Reading an Antibody Interface with a DUF3253 Protein

Our starting design is an antibody Fv that sits across a helical face and a neighboring loop of its target, a DUF3253 domain-containing protein from Camelimonas.

Target: MQRRRGVGVHLGLEEAARALLRAAGEGELVDPAVIARAVGGEKPEGWGPLMQPLRLALVKLAHDGSVIIYRKGTPADPDTFRGLYKVGRGPNFDVWEI

Starting design: VH: QVQLQESGPGLVKPSETLSLTCTVSGGSSSIRFREWGWIRQPPGKGLEWIGSIEVLGKTNYNPSLKSRVTISVDTSKNQFSLKMNSMTAADTAVYYCARVGRVTSPESPGRKSNVFAYWGQGTLVTVSS VL: QSALTQPPSVSGAPGQRVAISCTGSSANIGAGYGVHWYQQLPRTAPKLLIYGSSNRASGVPDRFSGSQSGTSASLVITGLQPEDEADYFCQSWDSSANSLVFGTGTKVTVL

Backbone model:
């Protein structure tokens, strides 16, 4: 047991999302499961539990303009969207990352 | 707070390969989700960028050194490494590892440049027979 | 030869203002790449002072400031103190060299 993994998991997920969006390139959309697998591994037991914390991290990044959440190819409201989504770079992506 | 520490031999013979490792600790995420770099400084002289390794392993090298430099990451050990072939006396320097940040000027948002807020303490490498 | 030129040395008495220039070109500062500044105390690693031309790094006193104009940048130290005696380096990206570049370095001496 016993590591403070919940808090560190949220911070690690934001960094992973930014990293994978940068690797994909401008204009590219990334499946959130790809980000989850990058953190939790290829087995569903590792990445599956990360999907909800990742969604929360992506919503936070969307509110500061770093990413945009897409439903069916169209930008979606980060506070109300439901169902399958992808994520892309937002207008504030990589402005200041020290 | 992230901390970096260089390790490796302090003495290398001419024509041999330098191998240095940087151990990363104190960070909140895996080393593979950040960008890492190497910079050197000959004694009494200025700083020279050697290269960096991006997320997912893409490397960027100073063109003047590129033919003899390899940077790699070992995520299982939270380490990244520098190998530099064909060492000469001109390569005698303090070698620093660093975490790479990215910044832009607000007036030119498409012009990103790398910055180094976190450095190791440096290790002197002397090239001598 | 560095693409970013700094004066080899500047000096001032305690309390005075000193300025360090970083002269570049249209391929680096003039192309809009930001300028970063580092302080290096003797036998220590460089410490980031200013990033993105004018932003102070965490913990840096507000007597340090940076600016950029045209193809040049400047680091200003007001209220100069003995602990400011160090080497200072600017740094940017150079698109002609396709490389990160550091300035030639400036030694600040406090009289």
């Amino acid at each position: 047991m016993q590591r403070r993994r919940g808090v560190g998991v949220h911070l690690g997920l934001e960094e992973a999302a930014r990293a994978l969006l940068r690797a994909a390139g401008e204009g590219e959309l990334v499946d959130p499961a790809v980000i989850a697998r990058a953190v939790g591994g290829e087995k569903p037991e590792g990445w599956g539990p990360l999907m909800q914390p990742l969604r929360l991290a992506l919503v936070k990044l969307a509110h500061d303009g770093s990413v945009i959440i897409y439903r069916k190819g169209t930008p979606a409201d980060p506070d109300t969207f439901r169902g399958l989504y992808k994520v892309g770079r937002g207008p504030n992506f990589d402005v200041w990352e020290i | 707070q992230v901390q970096l520490q260089e390790s490796g031999p302090g003495l290398v013979k001419p024509s041999e390969t330098l191998s240095l490792t940087c151990t990363v600790s104190g960070g909140s995420s895996s080393i593979r989700f950040r960008e890492w770099g190497w910079i050197r400084q000959p004694p009494g002289k200025g700083l020279e960028w050697i290269g960096s390794i991006e997320v997912l392993g893409k490397t960027n090298y100073n063109p003047s050194l590129k033919s003899r430099v390899t940077i790699s990451v070992d995520t299982s050990k939270n380490q990244f490494s520098l190998k530099m072939n064909s060492m000469t006396a001109a390569d005698t320097a303090v070698y620093y590892c660093a975490r790479v940040g990215r910044v832009t000027s607000p007036e030119s948002p498409g012009r990103k440049s790398n910055v180094f807020a976190y450095w190791g303490q440096g290790t002197l490498v002397t090239v001598s027979s | 030869q560095s693409a970013l030129t700094q004066p080899p040395s500047v000096s001032g008495a305690p309390g005075q203002r000193v300025a360090i220039s970083c002269t570049g070109s249209s391929a680096n500062i003039g192309a809009g790449y930001g300028v970063h500044w580092y302080q290096q105390l003797p036998r220590t690693a460089p410490k980031l002072l200013i990033y993105g031309s004018s932003n102070r790094a965490s913990g840096v006193p507000d007597r340090f400031s940076g600016s950029q104009s045209g193809t040049s940048a400047s680091l200003v130290i007001t209220g100069l103190q003995p602990e400011d005696e160090a080497d200072y380096f600017c740094q940017s990206w150079d698109s002609s060299a396709n490389s990160l570049v550091f300035g030639t370095g400036t030694k600040v001496t406090v009289l």

Every structure here is computed, and every verdict on binding comes from a computational prediction of the interface, with nothing measured. Numbering runs sequentially along each chain. Antibody residues carry VH or VL, and all others belong to the target.

CDR-H1 and CDR-H2 cover the helices. VH F33 lies against E15, A16, A19, A38 and V39, while VH S29 hydrogen-bonds to E15, VH R34 forms a salt bridge with it, and VH R32 bonds to the backbone of A38. VH V55 and VH L56 rest on A19 and L20. CDR-H3 follows the target's loop from V95 to I98, and VL Y51 leans on W96 and I98. Each mutant is made from, and compared with, the best design so far, the incumbent.

Which direction does the predicted affinity move with VH S29D and F33Y? Result: downward. The mutant has no reliable pose, so we can only reason from the old contacts. Aspartate puts a negative charge where serine bonded to the acidic E15, and tyrosine brings a hydroxyl to a largely nonpolar patch. Either could be responsible.

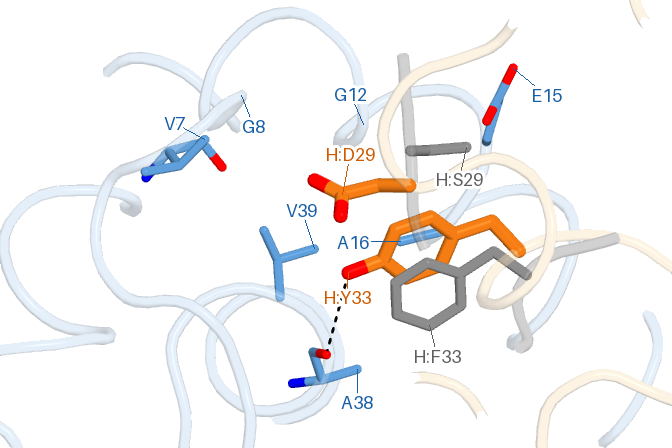
VH S29D and F33Y near target E15, A16, A38 and V39, with old side chains gray, new ones orange and target residues blue. In every panel, a dashed line is a polar contact in that particular model; a bond that most other predictions lack is treated as absent in the text.

Are VH G101R and R102L expected to increase affinity? Result: no, a decrease is expected. VH G101 only grazes E97 and I98, while VH R102 lies against R22 and pairs its backbone with E97. The mutant cannot be placed with confidence; perhaps arginine is too bulky for the glycine's place.

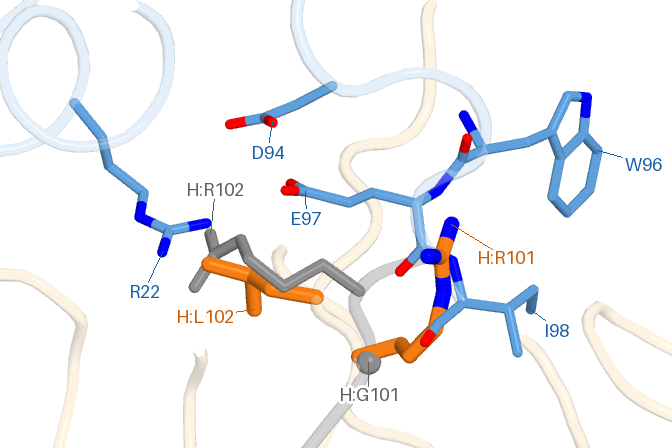
VH G101R and R102L, overlaid on the incumbent's pose, near target R22, E97 and I98.

Is the VH F33D, R102K mutant a stronger binder? Result: no, it is predicted to be weaker. Its docking is uncertain. Aspartate would replace a well-packed ring with a negative charge beside E15, and lysine would preserve the positive charge next to R22.

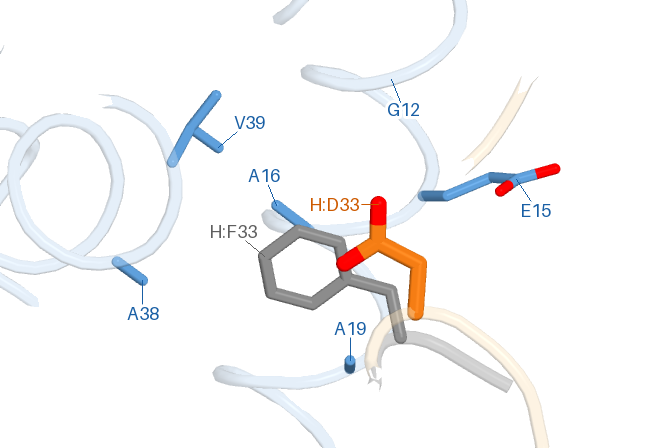
VH F33D, overlaid on the incumbent's pose, near target E15, A16, A19, A38 and V39.

Where does the modelled affinity go with VH F33R and P106R? Result: down. No dependable complex emerges. Arginine at VH 33 might pair with E15, but it is probably a poor cover for alanines and valine. VH P106 only brushes W96, though replacing a proline could also loosen CDR-H3.

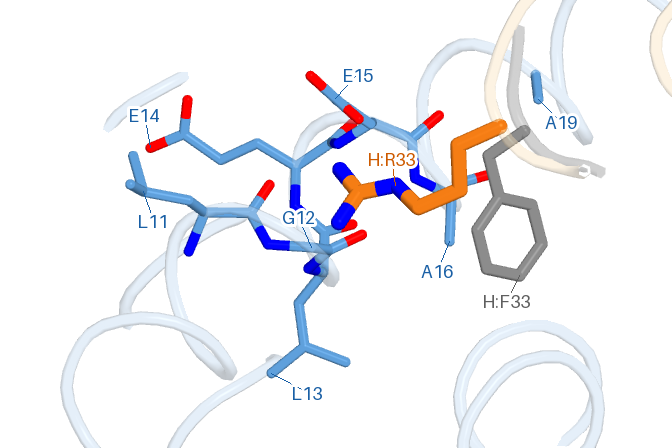
VH F33R, overlaid on the incumbent's pose, near target L11, E15, A16 and A19.

Should we expect VH R32W and F33Y to raise affinity? Result: no, we should expect a fall. The binding mode becomes unclear. Tryptophan may be unable to reproduce the arginine's bond to the A38 backbone, and tyrosine again alters the neighboring ring, so the two effects cannot be separated.

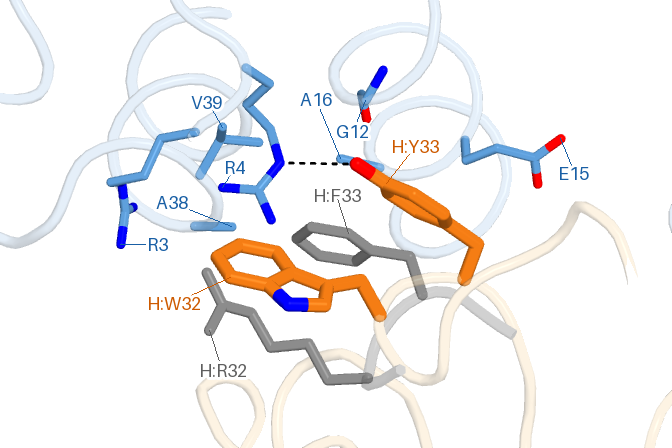
VH R32W and F33Y near target E15, A16, A38 and V39.

Does the VH V55A, R111P mutant bind more strongly? Result: yes, it is predicted to be far stronger. Alanine keeps only a light touch on A19, where valine packed, and VH 111 has no lasting target contact before or after. Elsewhere, VH K112 gains a salt bridge with D94 while nearing the like-charged R22, VH S28 takes over the E15 hydrogen bond from VH S29, and VH V103 leaves W96. These contacts hardly explain so large a gain, although proline may help set the shape of CDR-H3. This mutant becomes the incumbent.

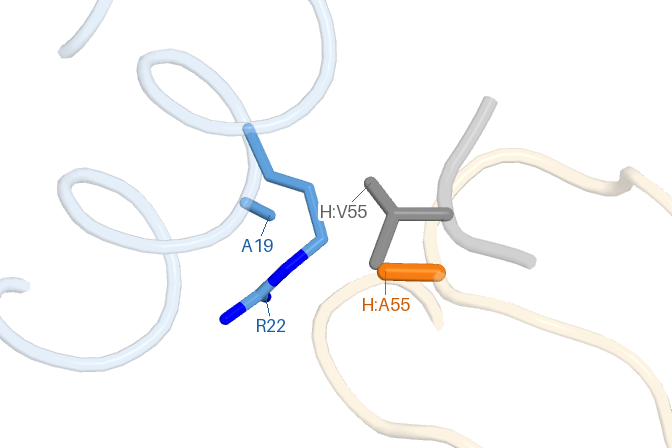
VH V55A beside target A19 and R22.

Which way does the computed affinity move with VH R34L and T104L? Result: downward. VH R34 packs against E15 and pairs with its charge, whereas leucine scarcely reaches it. VH 104 stays in faint contact with V95. The bond from VH R99 to the I98 backbone also disappears, and the E15 hydrogen bond returns to VH S29. The lost salt bridge is a plausible cause.

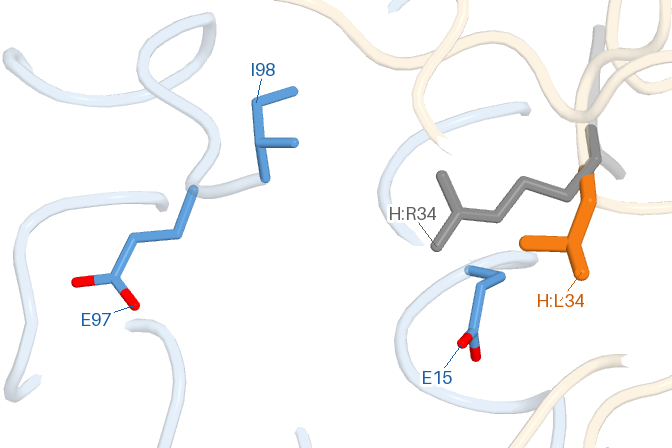
VH R34L near target E15, E97 and I98.

Are VH F33W and R34K expected to increase affinity? Result: no, a decrease is expected. Tryptophan keeps most of the phenylalanine's partners but loses A19. Lysine keeps the salt bridge with E15 but no longer packs against it, and VH S29 again replaces VH S28 there. The inference is that fit matters here as well as aromatic character and charge.

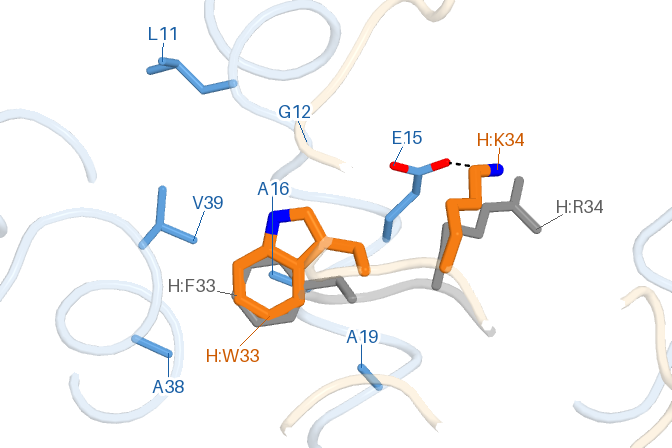
VH F33W and R34K near target E15, A16, A19, A38 and V39.

Is the VH F33K, R34L mutant a stronger binder? Result: no, it is predicted to be far weaker. It finds no convincing pose. Exchanging the order of greasy and positive side chains removes both the ring on the nonpolar patch and the arginine on E15, which probably leaves CDR-H1 with little grip.

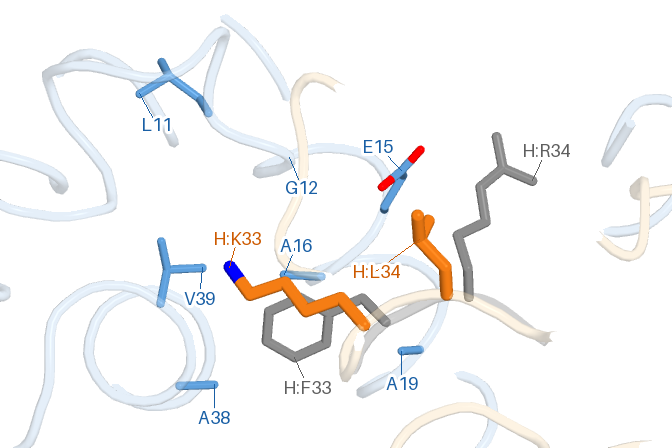
VH F33K and R34L, overlaid on the incumbent's pose, near target E15, A19, A38 and V39.

What happens to the predicted affinity with VH R34P and K112R? Result: it drops steeply. The pose is unresolved. Proline cannot form a salt bridge with E15 and may distort the backbone. Arginine at VH 112 could in principle still pair with D94, so suspicion falls more on the proline.

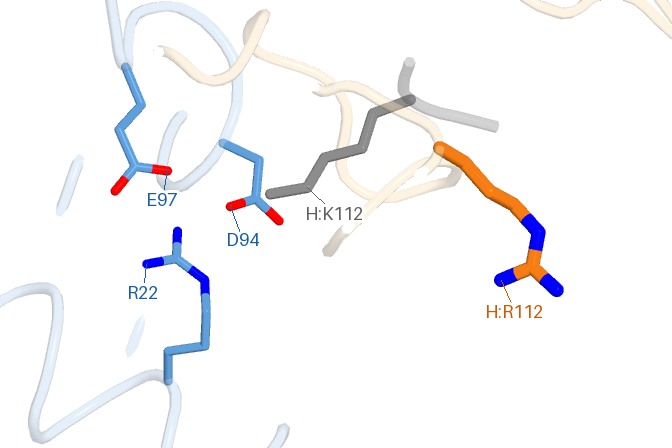
VH K112R, overlaid on the incumbent's pose, near target R22, D94 and E97.

Is affinity expected to rise with VH F33E and R102K? Result: no, a large decrease is expected. We have no trustworthy new contacts to read. Glutamate would give up the ring's packing and face the like charge of E15, while lysine would remain a positive neighbor for R22.

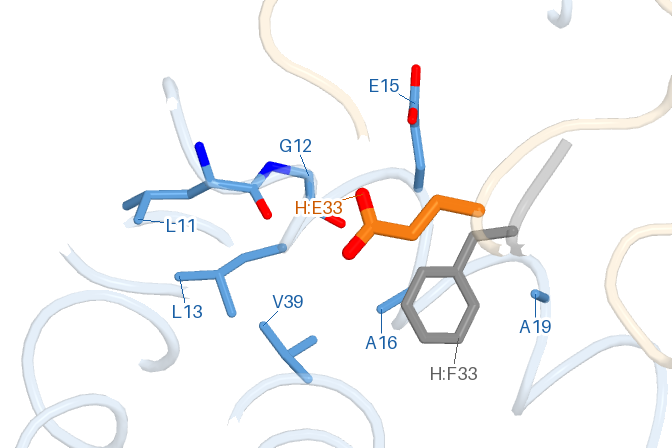
VH F33E, overlaid on the incumbent's pose, near target E15, A16, A19 and V39.

Does the VH G101R, R102T mutant bind more tightly? Result: no, it is modelled as much weaker. Its placement is uncertain, as it was for the earlier mutant with VH G101R. That hints at a need for glycine beside E97 and I98, but both mutants also change VH 102, and threonine may be too short to lie along R22.

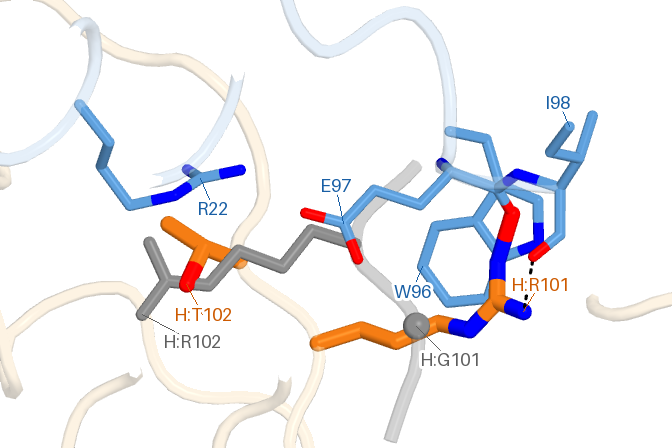
VH G101R and R102T near target R22, W96, E97 and I98.

Which direction does the predicted affinity move with VH R32K and VL Y51G? Result: sharply upward. Lysine keeps the bond to the A38 backbone. The framework tyrosine had packed on I98, and glycine merely grazes W96. Meanwhile, VH R102 settles against D94, VH V103 regains W96, and VH T104 pairs its backbone with V95. VH K112 leaves both D94 and R22. Removing the ring may let the target's loop seat more closely along CDR-H3, though neither mutation is tested alone. This is the new incumbent.

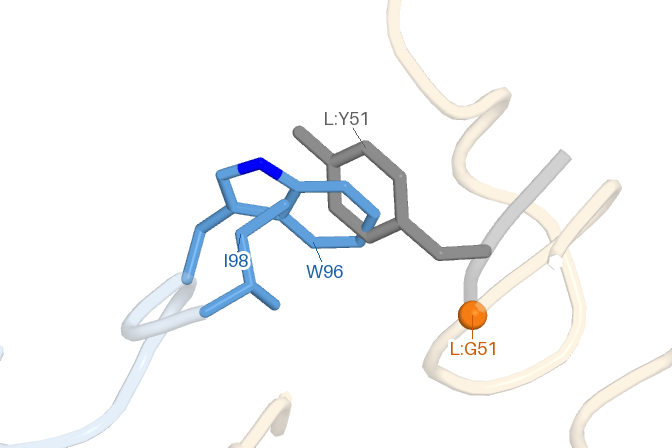
VL Y51G beside target W96 and I98.

Are VH K32R and R102Y expected to increase affinity? Result: yes, an increase is expected. VH 32 returns to arginine and still bonds to A38. Tyrosine at VH 102 keeps the packing on R22 and D94 and the backbone bond with E97, adds packing on E97, and removes the positive charge beside R22. A broad, neutral ring seems to suit this mixture of charges. Both mutations are carried forward.

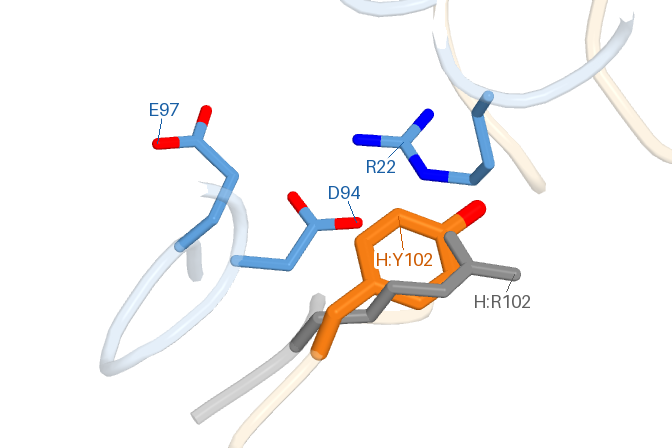
VH R102Y among target R22, D94 and E97.

Is the VH F33P, Y102H mutant a stronger binder? Result: no, it is predicted to be far weaker. No firm pose survives. Proline is unlikely to span the patch that phenylalanine covers, and histidine offers a smaller, more polar ring to R22, D94 and E97. Both may contribute.

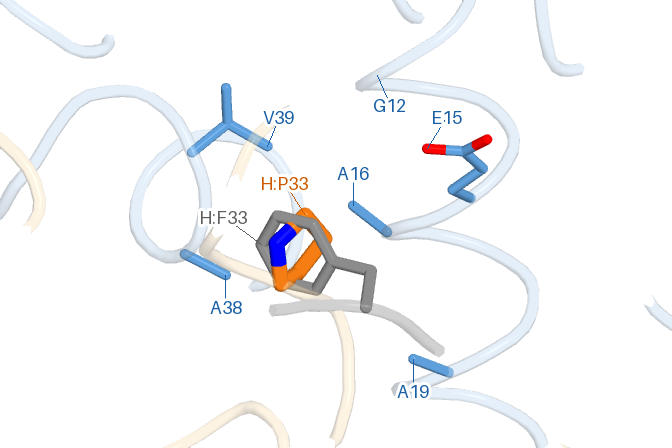
VH F33P near target E15, A16, A19, A38 and V39.

Where does the computed affinity go with VL N55Q and A57Q? Result: nowhere much; it stays about level. Both CDR-L2 positions pack on W96 before and after, which suggests some tolerance here. The salt bridge from VH R34 to E15 is lost without an evident cost, so that bond alone may not be decisive. The incumbent stays.

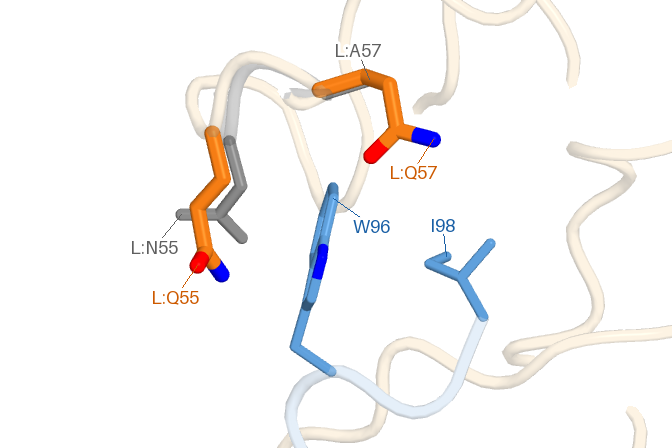
VL N55Q and A57Q near target W96 and I98.

The best design overall carries VH V55A, R102Y and R111P with VL Y51G. Its interface is modelled with confidence, and it is predicted to bind far better than the starting design.

Final design: VH: QVQLQESGPGLVKPSETLSLTCTVSGGSSSIRFREWGWIRQPPGKGLEWIGSIEALGKTNYNPSLKSRVTISVDTSKNQFSLKMNSMTAADTAVYYCARVGYVTSPESPGPKSNVFAYWGQGTLVTVSS VL: QSALTQPPSVSGAPGQRVAISCTGSSANIGAGYGVHWYQQLPRTAPKLLIGGSSNRASGVPDRFSGSQSGTSASLVITGLQPEDEADYFCQSWDSSANSLVFGTGTKVTVL

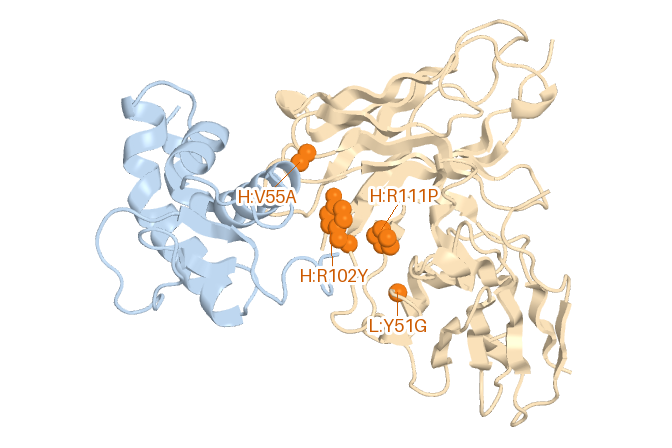
The final complex, with the target pale blue, the antibody pale orange and the side chains that differ from the start as orange spheres.

What, then, does this target want? On the helices, the predictions favor phenylalanine at VH 33 over A16, A19, A38 and V39, and arginine at VH 34, which in the final model reaches E15, E97 and the I98 backbone. Arginine or lysine at VH 32 bonds to A38, and VH L56 covers L20.

Along the loop, they favor tyrosine at VH 102 against R22, D94 and E97, with backbone hydrogen bonds from VH 102 and VH T104 and a bond from VH R99 to I98. Mostly nonpolar side chains complete the fit: VH P106 on V95, VH A117 on I98, and VH V103 and VL L48 on W96, beside CDR-L2. Small residues at VH 55 and VL 51 and proline at VH 111 accompany the largest predicted gains.

The predictions argue against replacing VH F33 or VH R34, putting acids near E15, and crowding VH 101 with arginine. Because the mutations all come in pairs, each of these preferences remains an inference.